# Shaping a nanobody to the helices of a DUF5610 protein

The surface this nanobody covers is mostly helical, with hydrophobic side chains lying among charged and polar ones. It belongs to the target, a DUF5610 domain-containing protein from unclassified Chlamydiota, whose sequence here may be just one domain. All structures and binding outcomes below are computed predictions, with no assay behind them.

Target: MTDGVRGSGPIHPDDKKMYEQEYKQGANLFQKALRQYQKSDNTFQQAEFKDVMHRALGVMNDSAQGLIRKDLEAKNQQIQKDFDTFQQFPEDPDTIKQLNKDLDDARHSLGG

Starting nanobody: EVQLVESGGGLVQAGGSLRLSCVASGIDSSTRFLAWYRQPPGNERDWVATILPGIPDLADSVKGRFTVSRDNAKNTLYLQMNSLEPEDTATYYCWDFRKRIWGQGTLVTVSS

Backbone model:
Amino acid sequence: MTDGVRGSGPIHPDDKKMYEQEYKQGANLFQKALRQYQKSDNTFQQAEFKDVMHRALGVMNDSAQGLIRKDLEAKNQQIQKDFDTFQQFPEDPDTIKQLNKDLDDARHSLGG
Amino acid sequence: EVQLVESGGGLVQAGGSLRLSCVASGIDSSTRFLAWYRQPPGNERDWVATILPGIPDLADSVKGRFTVSRDNAKNTLYLQMNSLEPEDTATYYCWDFRKRIWGQGTLVTVSS
């Protein structure tokens, strides 16, 4: 029973809790890095904070897949699109505002 | 192949301090996502702290008392625990998000 096809059975309760916590951690780290990017005028630090945002979104993607939550995957795809726009136009305040809204929406969709 | 080894736990009086270390080894150790969790006796594992370069995140219950940091050259994650309380008694574990592995744990006992 527990040896069934991976990815096609119910999520183990312990794995669900871990993925949910990791999704929250990813969203928090992304937004913290975005805030630090906004405060920084050092291009080296800004590049580092963009890398943190990239990695944090990776955590969110892995977590949404582990939860088998297509709604969260859709939220993450929207974040990815708006992150791409931000990276092309990082000084446009509307790109930053949209990203923050996306992260808040993702957090609300998770239920926390 | 990939291993996480926690150390630094022990018996300490309330109000005291400890510094925990988690040494990551293996092929991809330099880019790891690592977090601290803890498991109080008879309870579930709870998230404590996560860090990406320059961006820490900590559980509310430990903010202001614990600090998380990372030395990338040594592939070591640290948890500085100050103002320890008996409620901090737990086995502390290092967790690798990508490999989804735990370390062996290090026991922290805080006596009144």
């Amino acid at each position: 029973m527990t040896d069934g096809v991976r990815g096609s059975g119910p999520i183990h309760p312990d794995d669900k809790k871990m993925y949910e916590q990791e999704y929250k951690q990813g969203a928090n780290l992304f937004q913290k890095a975005l805030r630090q990017y906004q405060k920084s005028d050092n291009t080296f630090q800004q590049a580092e904070f963009k890398d943190v945002m990239h990695r944090a979104l990776g955590v969110m993607n892995d977590s949404a897949q582990g939860l088998i939550r297509k709604d969260l995957e859709a939220k993450n795809q929207q974040i990815q699109k708006d992150f791409d726009t931000f990276q092309q136009f990082p000084e446009d305040p509307d790109t930053i505002k949209q990203l923050n809204k996306d992260l808040d929406d993702a957090r609300h969709s998770l239920g926390g | 192949e990939v291993q996480l080894v926690e150390s630094g736990g022990g018996l300490v009086q309330a109000g005291g301090s400890l510094r925990l270390s988690c040494v990551a080894s293996g092929i991809d150790s330099s880019t790891r996502f690592l977090a601290w969790y803890r498991q109080p006796p008879g309870n579930e594992r709870d998230w404590v702290a996560t860090i990406l370069p320059g961006i820490p995140d900590l559980a509310d219950s430990v903010k202001g008392r614990f600090t998380v940091s990372r030395d990338n050259a040594k592939n070591t994650l640290y948890l500085q625990m100050n103002s320890l309380e008996p409620e901090d008694t737990a086995t502390y574990y290092c967790w690798d998000f990508r490999k989804r592995i735990w370390g062996q744990g290090t026991l922290v006992t805080v006596s009144s």

Numbering runs sequentially along each chain, not by an antibody scheme. Each candidate mutates the template, the best nanobody so far, and is compared with it.

## CDR2 and the flanking loops

What does Phe33Asp + Asp57Gln do? Phe33 rests on target Arg55 and Val59, while Asp57 hydrogen-bonds to target Asn28, touches Leu29 and salt-bridges to Lys32. Computed binding falls steeply, and no reliable pose emerges. Losing either the ring or the negative charge could be responsible.

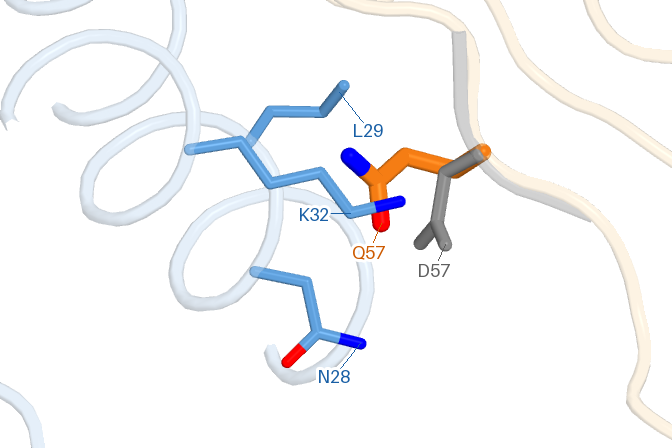
Asp57Gln overlaid on the earlier pose by target Asn28, Leu29 and Lys32, with the old side chain gray, the new orange and the target blue. Dashes in these pictures mark polar contacts in a single prediction; a bond that most other predictions lack is treated as absent in the text.

Ile55 nestles among target Leu29, Lys32, Ala33, Gln36, Phe49 and Val52. How does Ile55Met fare? It is predicted to destabilize the complex severely, leaving the nanobody's placement uncertain. This largely hydrophobic patch may need isoleucine's compact, branched shape more than a long, flexible chain.

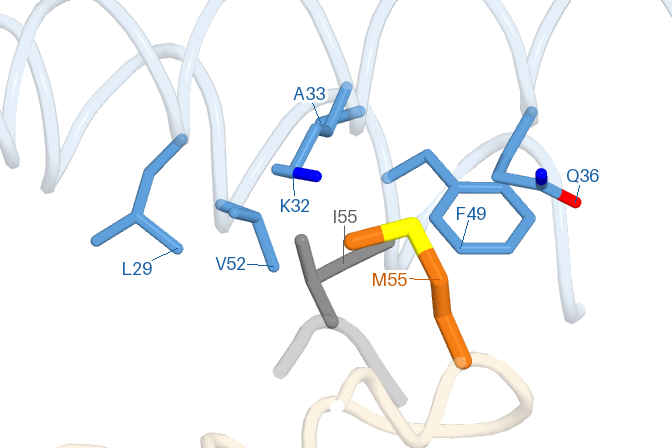
Ile55Met among target Leu29, Lys32, Ala33, Gln36, Phe49 and Val52.

Next door, Pro56 hydrogen-bonds through its backbone to target Lys32. What follows from Pro56Thr? It is expected to hurt badly, and the pose becomes unreliable. Threonine could make the same bond, so contacts offer no explanation; perhaps this template depends on proline's stiffness.

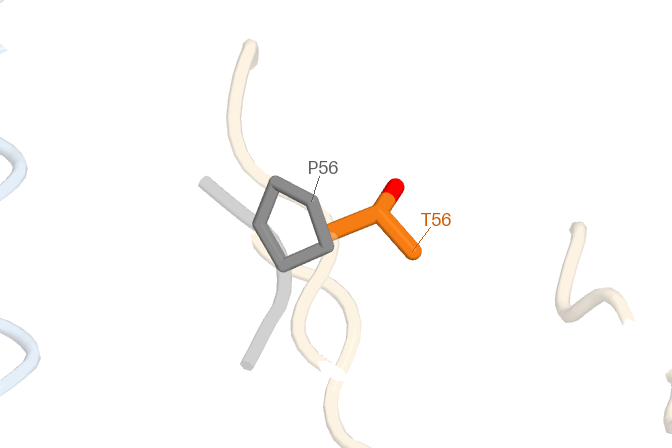
Pro56Thr, with no target residue near enough to draw.

And Pro53Leu, where the proline only grazes target Val52? Computed binding goes up, and this candidate becomes the template. Leu53 lies against target Asp51, Val52 and Arg55. The binder's Leu52 also reaches Arg55, though Ile55 leaves target Gln36. The longer side chain probably covers surface that proline left exposed.

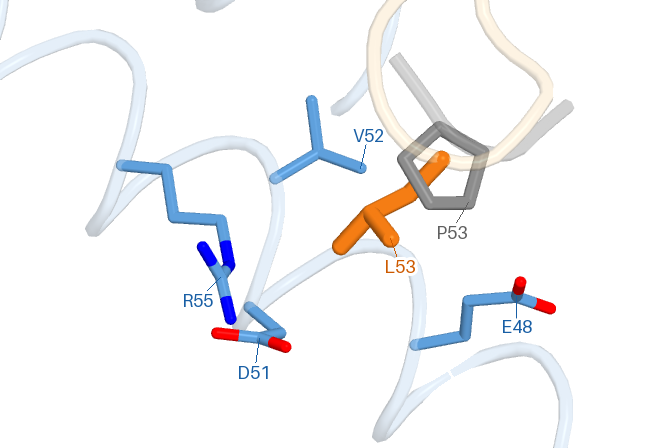
Pro53Leu beside target Glu48, Asp51, Val52 and Arg55.

In CDR1, Thr31 has no lasting contact with the target. Does Thr31Ser matter? Predicted affinity is essentially unchanged, so the template stays. Serine makes no steady contact either, suggesting the missing methyl group did little.

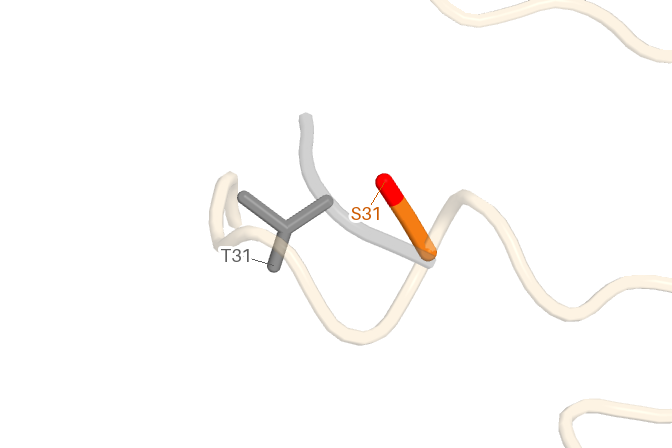
Thr31Ser, overlaid in the new pose, with no target residue close by.

What about Lys99Glu, a charge reversal at a CDR3 residue that also lacks a steady partner? It is expected neither to help nor to hurt. Glu99 stays unengaged, which likely explains the indifference, although Thr31 now touches target Arg55 and Asp57 leans on target Lys32.

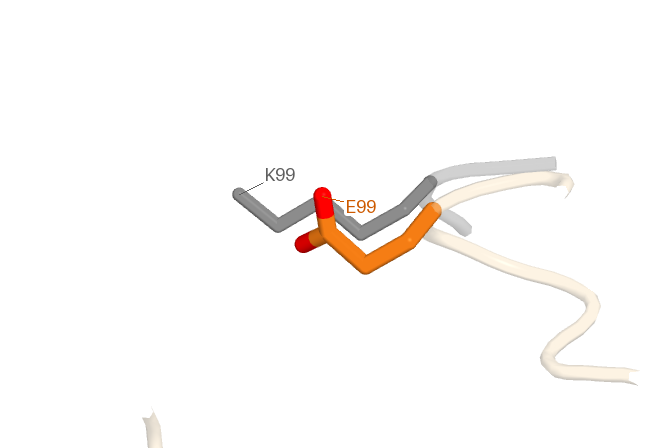
Lys99Glu, with no target residue within drawing range.

## The hydrophobic patch and its charged borders

Leu52 contacts target Leu29, Val52, Arg55 and Ala56, Asp57 pairs with target Lys32, and Arg100 touches target Tyr19 and pairs with Glu22. What comes of Leu52Ala + Asp57Lys + Arg100Lys? The trio is expected to reduce affinity sharply, and no dependable pose remains. Alanine may leave a gap and Lys57 may repel target Lys32, but the effects cannot be separated.

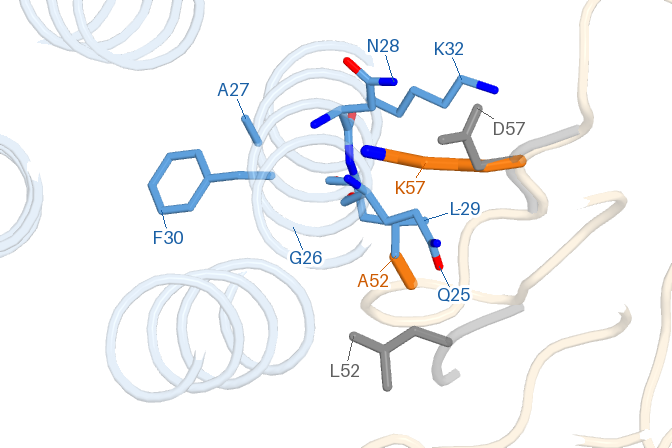
Asp57Lys and Leu52Ala overlaid on the earlier pose near target Gln25, Asn28, Leu29 and Lys32.

How does Leu52Phe + Asp57Asn treat the same hydrophobic contacts and the salt bridge to target Lys32? Computed binding drops a long way, with no convincing placement. The ring may crowd the patch, and asparagine has aspartate's shape without its charge.

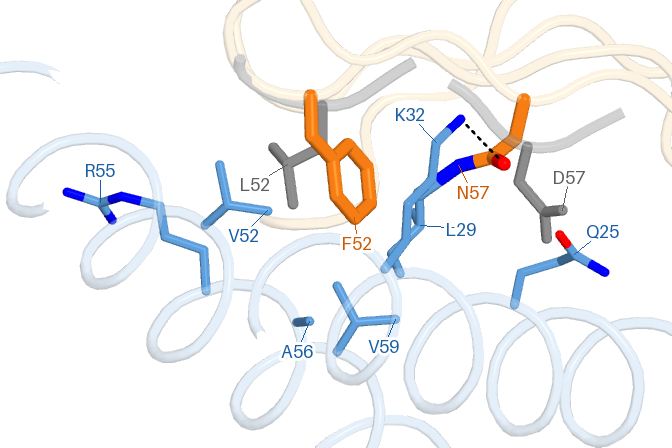
Leu52Phe and Asp57Asn near target Leu29, Lys32, Val52 and Ala56.

Phe97 lies on target Glu22, Gln25 and Val59, whereas the binder's Asp28 and Arg98 have no steady partners. What does Asp28Thr + Phe97His + Arg98Asp bring? It is predicted to stabilize the complex, and all three mutations enter the template. His97 hydrogen-bonds to target Glu22 and Asp62 while still touching Val59, Asp98 salt-bridges to target Arg55, and Thr28 stays unengaged. A polar ring plausibly suits the acidic surroundings, though no single mutation can be credited.

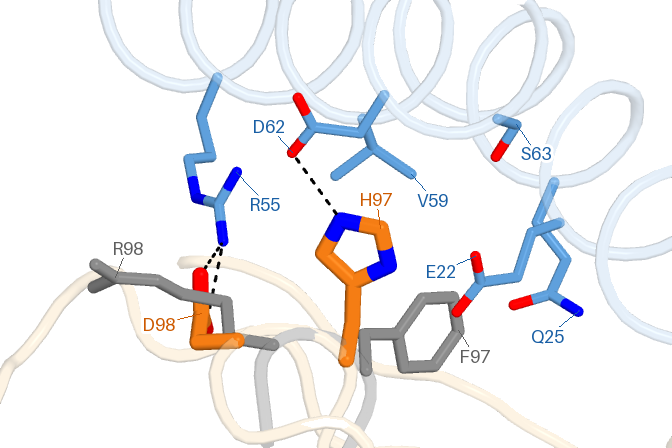
Phe97His and Arg98Asp with target Glu22, Arg55, Val59 and Asp62.

Phe33 now covers target Gln25, Leu29 and Val59, and Ile55 still sits by target Leu29, Phe49 and Val52. What is the effect of Phe33Gln + Ile55Gly? Predicted affinity plunges and the nanobody shifts. Gln33 keeps only Leu29, Gly55 just brushes target Lys32, and the framework loses bonds to target Gln25 and Lys17. Stripping away so much hydrophobic surface probably unseats the binder.

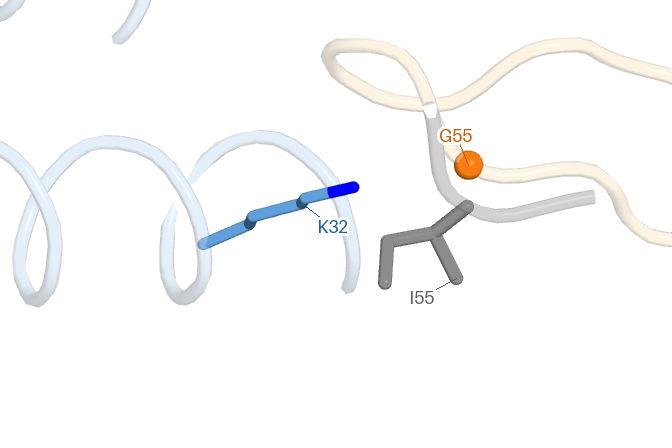
Ile55Gly near target Lys32, with the old binder overlaid on the new pose.

Thr31 now bonds through its backbone to target Arg55, Asp57 holds target Asn28 and Lys32, and His97 links target Glu22 and Asp62. Where does Thr31Asp + Asp57Phe + His97Tyr lead? It is expected to hurt greatly. Asp31 retains the backbone bond, but Phe57 merely packs against target Leu29, Lys32 and Val52, and Tyr97 against Glu22 and Val59. Packing apparently fails to replace the lost polar bonds.

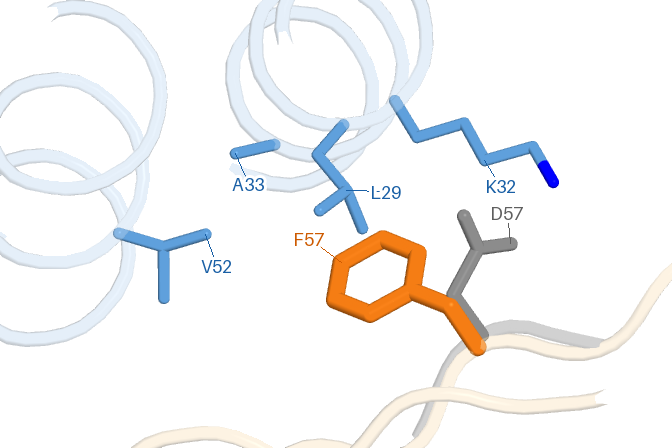
Asp57Phe by target Leu29, Lys32, Ala33 and Val52, overlaid in the new pose.

What happens with Leu52Arg + Leu53Gln, when these leucines together cover target Leu29, Asp51, Val52 and Arg55? The pair is predicted to destabilize the complex profoundly, and no trustworthy pose results. Polar groups likely fit poorly over Val52, and the new arginine could repel target Arg55.

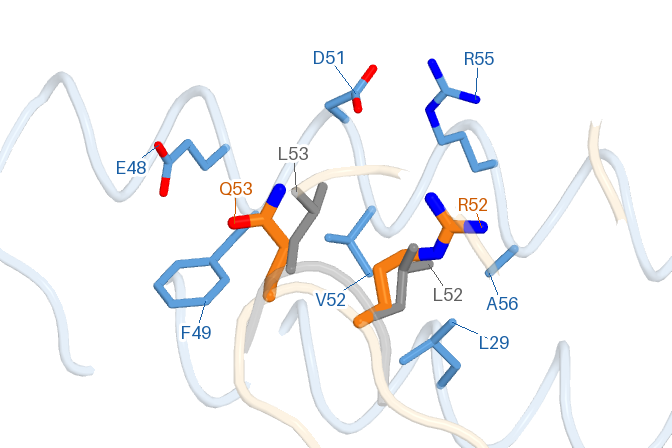
Leu52Arg and Leu53Gln near target Leu29, Asp51, Val52 and Arg55.

## Around target Arg55 and Asp62

How does Thr31Ser behave now that the threonine touches and hydrogen-bonds to target Arg55? Computed binding holds level, and the template is kept. Ser31 lets go, while the binder's Arg32 settles against Arg55 despite their like charges and Leu52 reaches target Ala56. Threonine's bond seems dispensable.

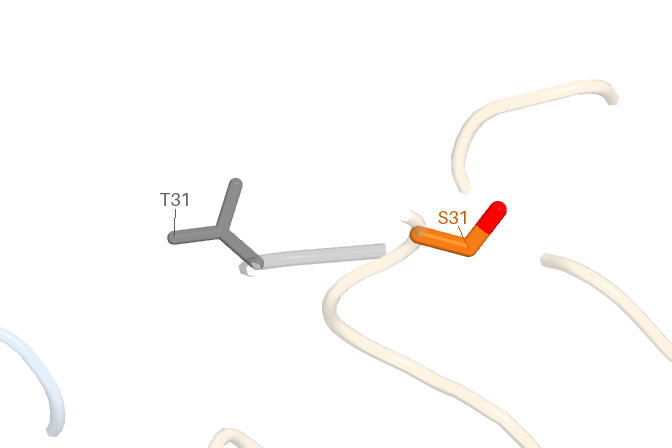
Thr31Ser, overlaid in the new pose, with no target residue close enough to show.

Thr31 meets target Arg55, Thr50 hydrogen-bonds to target Gln25, and Arg100 to target Tyr19. What does Thr31Lys + Thr50Asp + Arg100Tyr do? It is expected to reduce affinity heavily. In a shifted pose, Lys31 pairs with target Glu48, Asp50 with target Lys32, and Tyr100 lies on target Val59. These new contacts seem not to repay the displacement, which pulls Phe33 off target Gln25 and Val59.

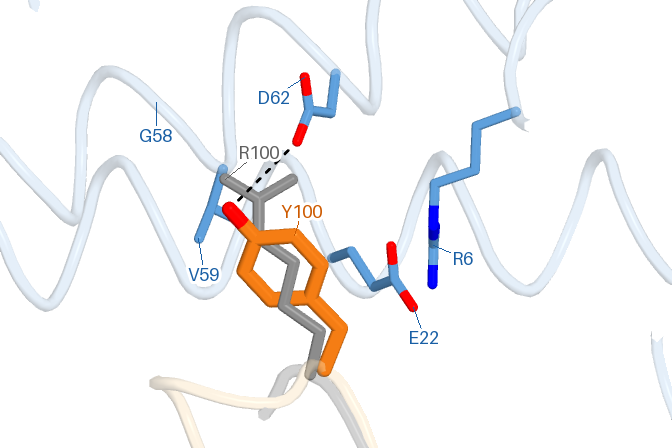
Arg100Tyr near target Arg6, Glu22, Val59 and Asp62, overlaid in the new pose.

Thr31, Leu52 and Asp98 all meet target Arg55, and Leu52 also covers target Leu29 and Val52. What of Thr31Pro + Leu52Val + Asp98Thr? Computed binding goes down. Pro31 scarcely reaches Arg55, Thr98 loses the salt bridge, and Val52 of the binder misses target Leu29. Valine may be too short, though the mutations are not isolated.

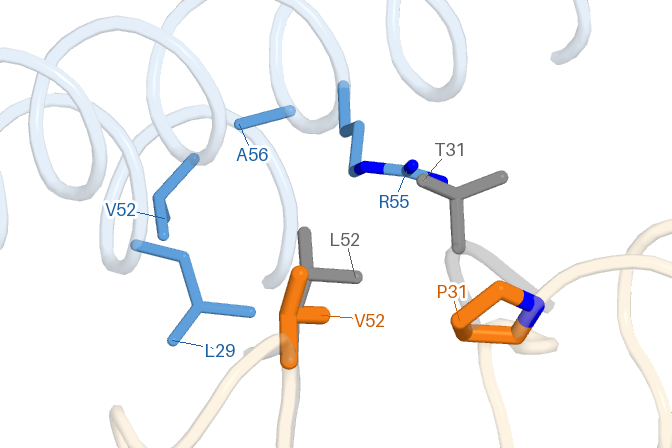
Leu52Val and Thr31Pro with target Leu29, Val52, Arg55 and Ala56.

Does Thr31Ser + Asp98His, altering the residues that hydrogen-bond and salt-bridge to target Arg55, shift the balance? No real change in affinity is expected. Ser31 still touches Arg55, while His98 only skims target Asp62. The salt bridge therefore looks optional.

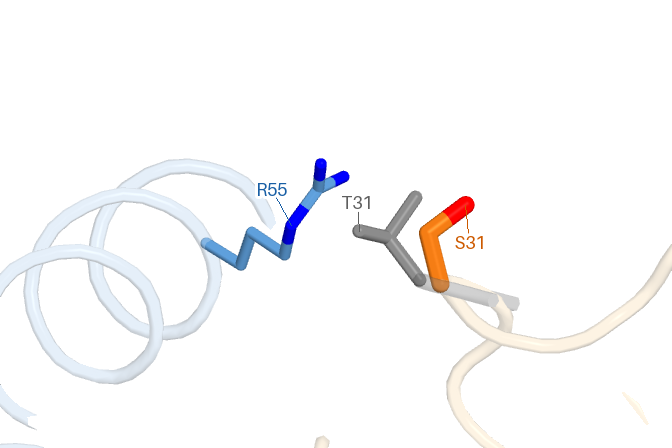
Thr31Ser beside target Arg55.

The CDR2 leucines flank target Val52, and Asp98 pairs with target Arg55. How does Leu52Ile + Leu53Gly + Asp98Asn compare? Computed binding is about the same, so the template stands. Ile52 preserves leucine's contacts and adds target Ala56, Gly53 barely reaches Val52, and Asn98 has no steady partner. Isoleucine's fit may offset the losses, or Leu53 may matter less in this setting.

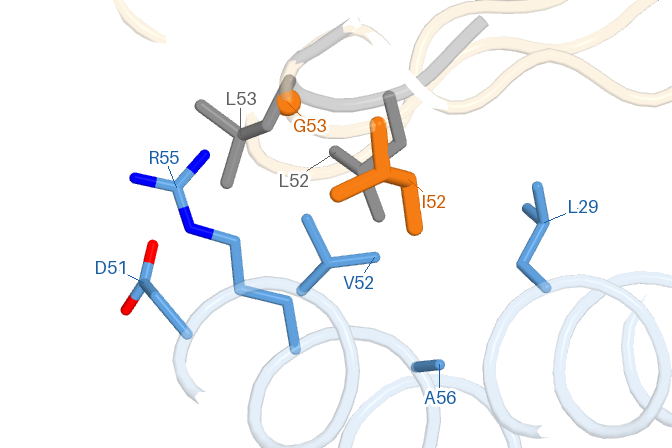
Leu52Ile and Leu53Gly by target Leu29, Asp51, Val52, Arg55 and Ala56.

Thr31 and Pro56 make backbone hydrogen bonds to target Arg55 and Lys32, respectively. What results from Thr31Ser + Pro56Thr? The pair is expected to enhance affinity and joins the template. Thr56 keeps its backbone bond, Ser31 and Asp98 release Arg55, and Phe33 and Leu52 gain target Glu22 and Ala56, respectively. Thr31Ser alone was neutral, which points to Thr56 or the combination. Since Pro56Thr was predicted to hurt the starting nanobody badly, its effect appears to depend on the surrounding sequence; the contacts do not say why.

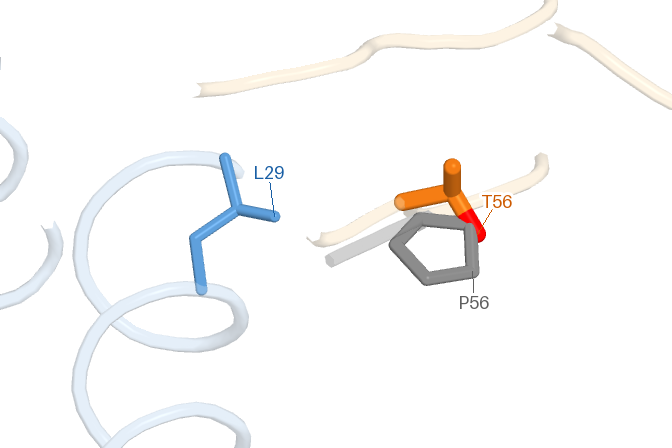
Pro56Thr near target Leu29.

Arg100 now salt-bridges to target Asp62, and Ile101 grazes target Gly7. What does Arg100Lys + Ile101Thr change? Predicted binding stays much as it was, and neither mutation is adopted. Lys100 keeps the salt bridge and Thr101 makes no steady contact, suggesting that either positive side chain serves.

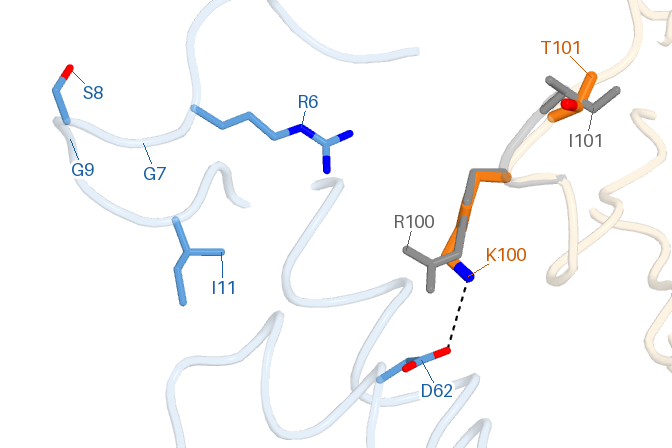
Arg100Lys and Ile101Thr near target Arg6, Gly7, Ile11 and Asp62.

## The interface as a whole

The best design carries Asp28Thr + Thr31Ser + Pro53Leu + Pro56Thr + Phe97His + Arg98Asp. It is predicted to bind far better than the starting nanobody, with a confidently modelled interface.

Final nanobody: EVQLVESGGGLVQAGGSLRLSCVASGITSSSRFLAWYRQPPGNERDWVATILLGITDLADSVKGRFTVSRDNAKNTLYLQMNSLEPEDTATYYCWDHDKRIWGQGTLVTVSS

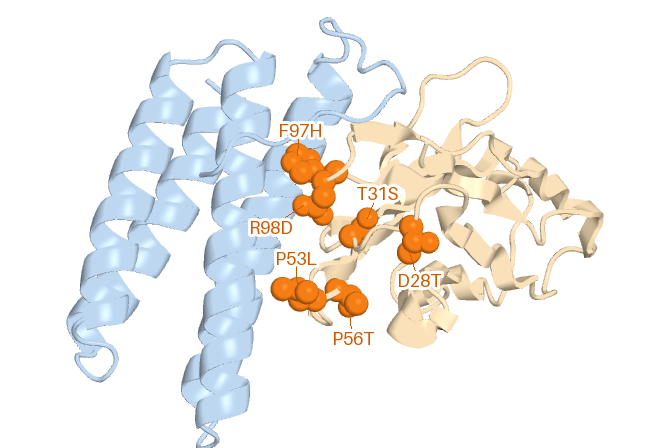
The final complex, with the target pale blue, the binder pale orange and side chains that differ from the start as orange spheres.

The predictions favor branched hydrophobic side chains over target Leu29, Phe49 and Val52: leucine or isoleucine at binder position 52, isoleucine at 55 and, less strictly, leucine at 53. They also favor Phe33 across target Gln25 and Val59.

Around that core, the preferred binder residues are Asp57 facing target Asn28 and Lys32, His97 between target Glu22 and Asp62, and arginine or lysine at 100. The binder's Tyr37, Trp47 and Thr50 hydrogen-bond to target Gln25, and Trp95 and Trp102 cover target Met18, though only Thr50 among these was varied. Binder positions 31, 98, 99 and 101 tolerate some change, while threonine at 56 is favored only in the later context.

The predictions argue against shrinking, enlarging or charging the side chain at 52, replacing Ile55 or Phe33, and removing the negative charge at 57, although most of that evidence comes from combined mutations. New salt bridges are no guarantee of better predicted binding when the hydrophobic core is displaced.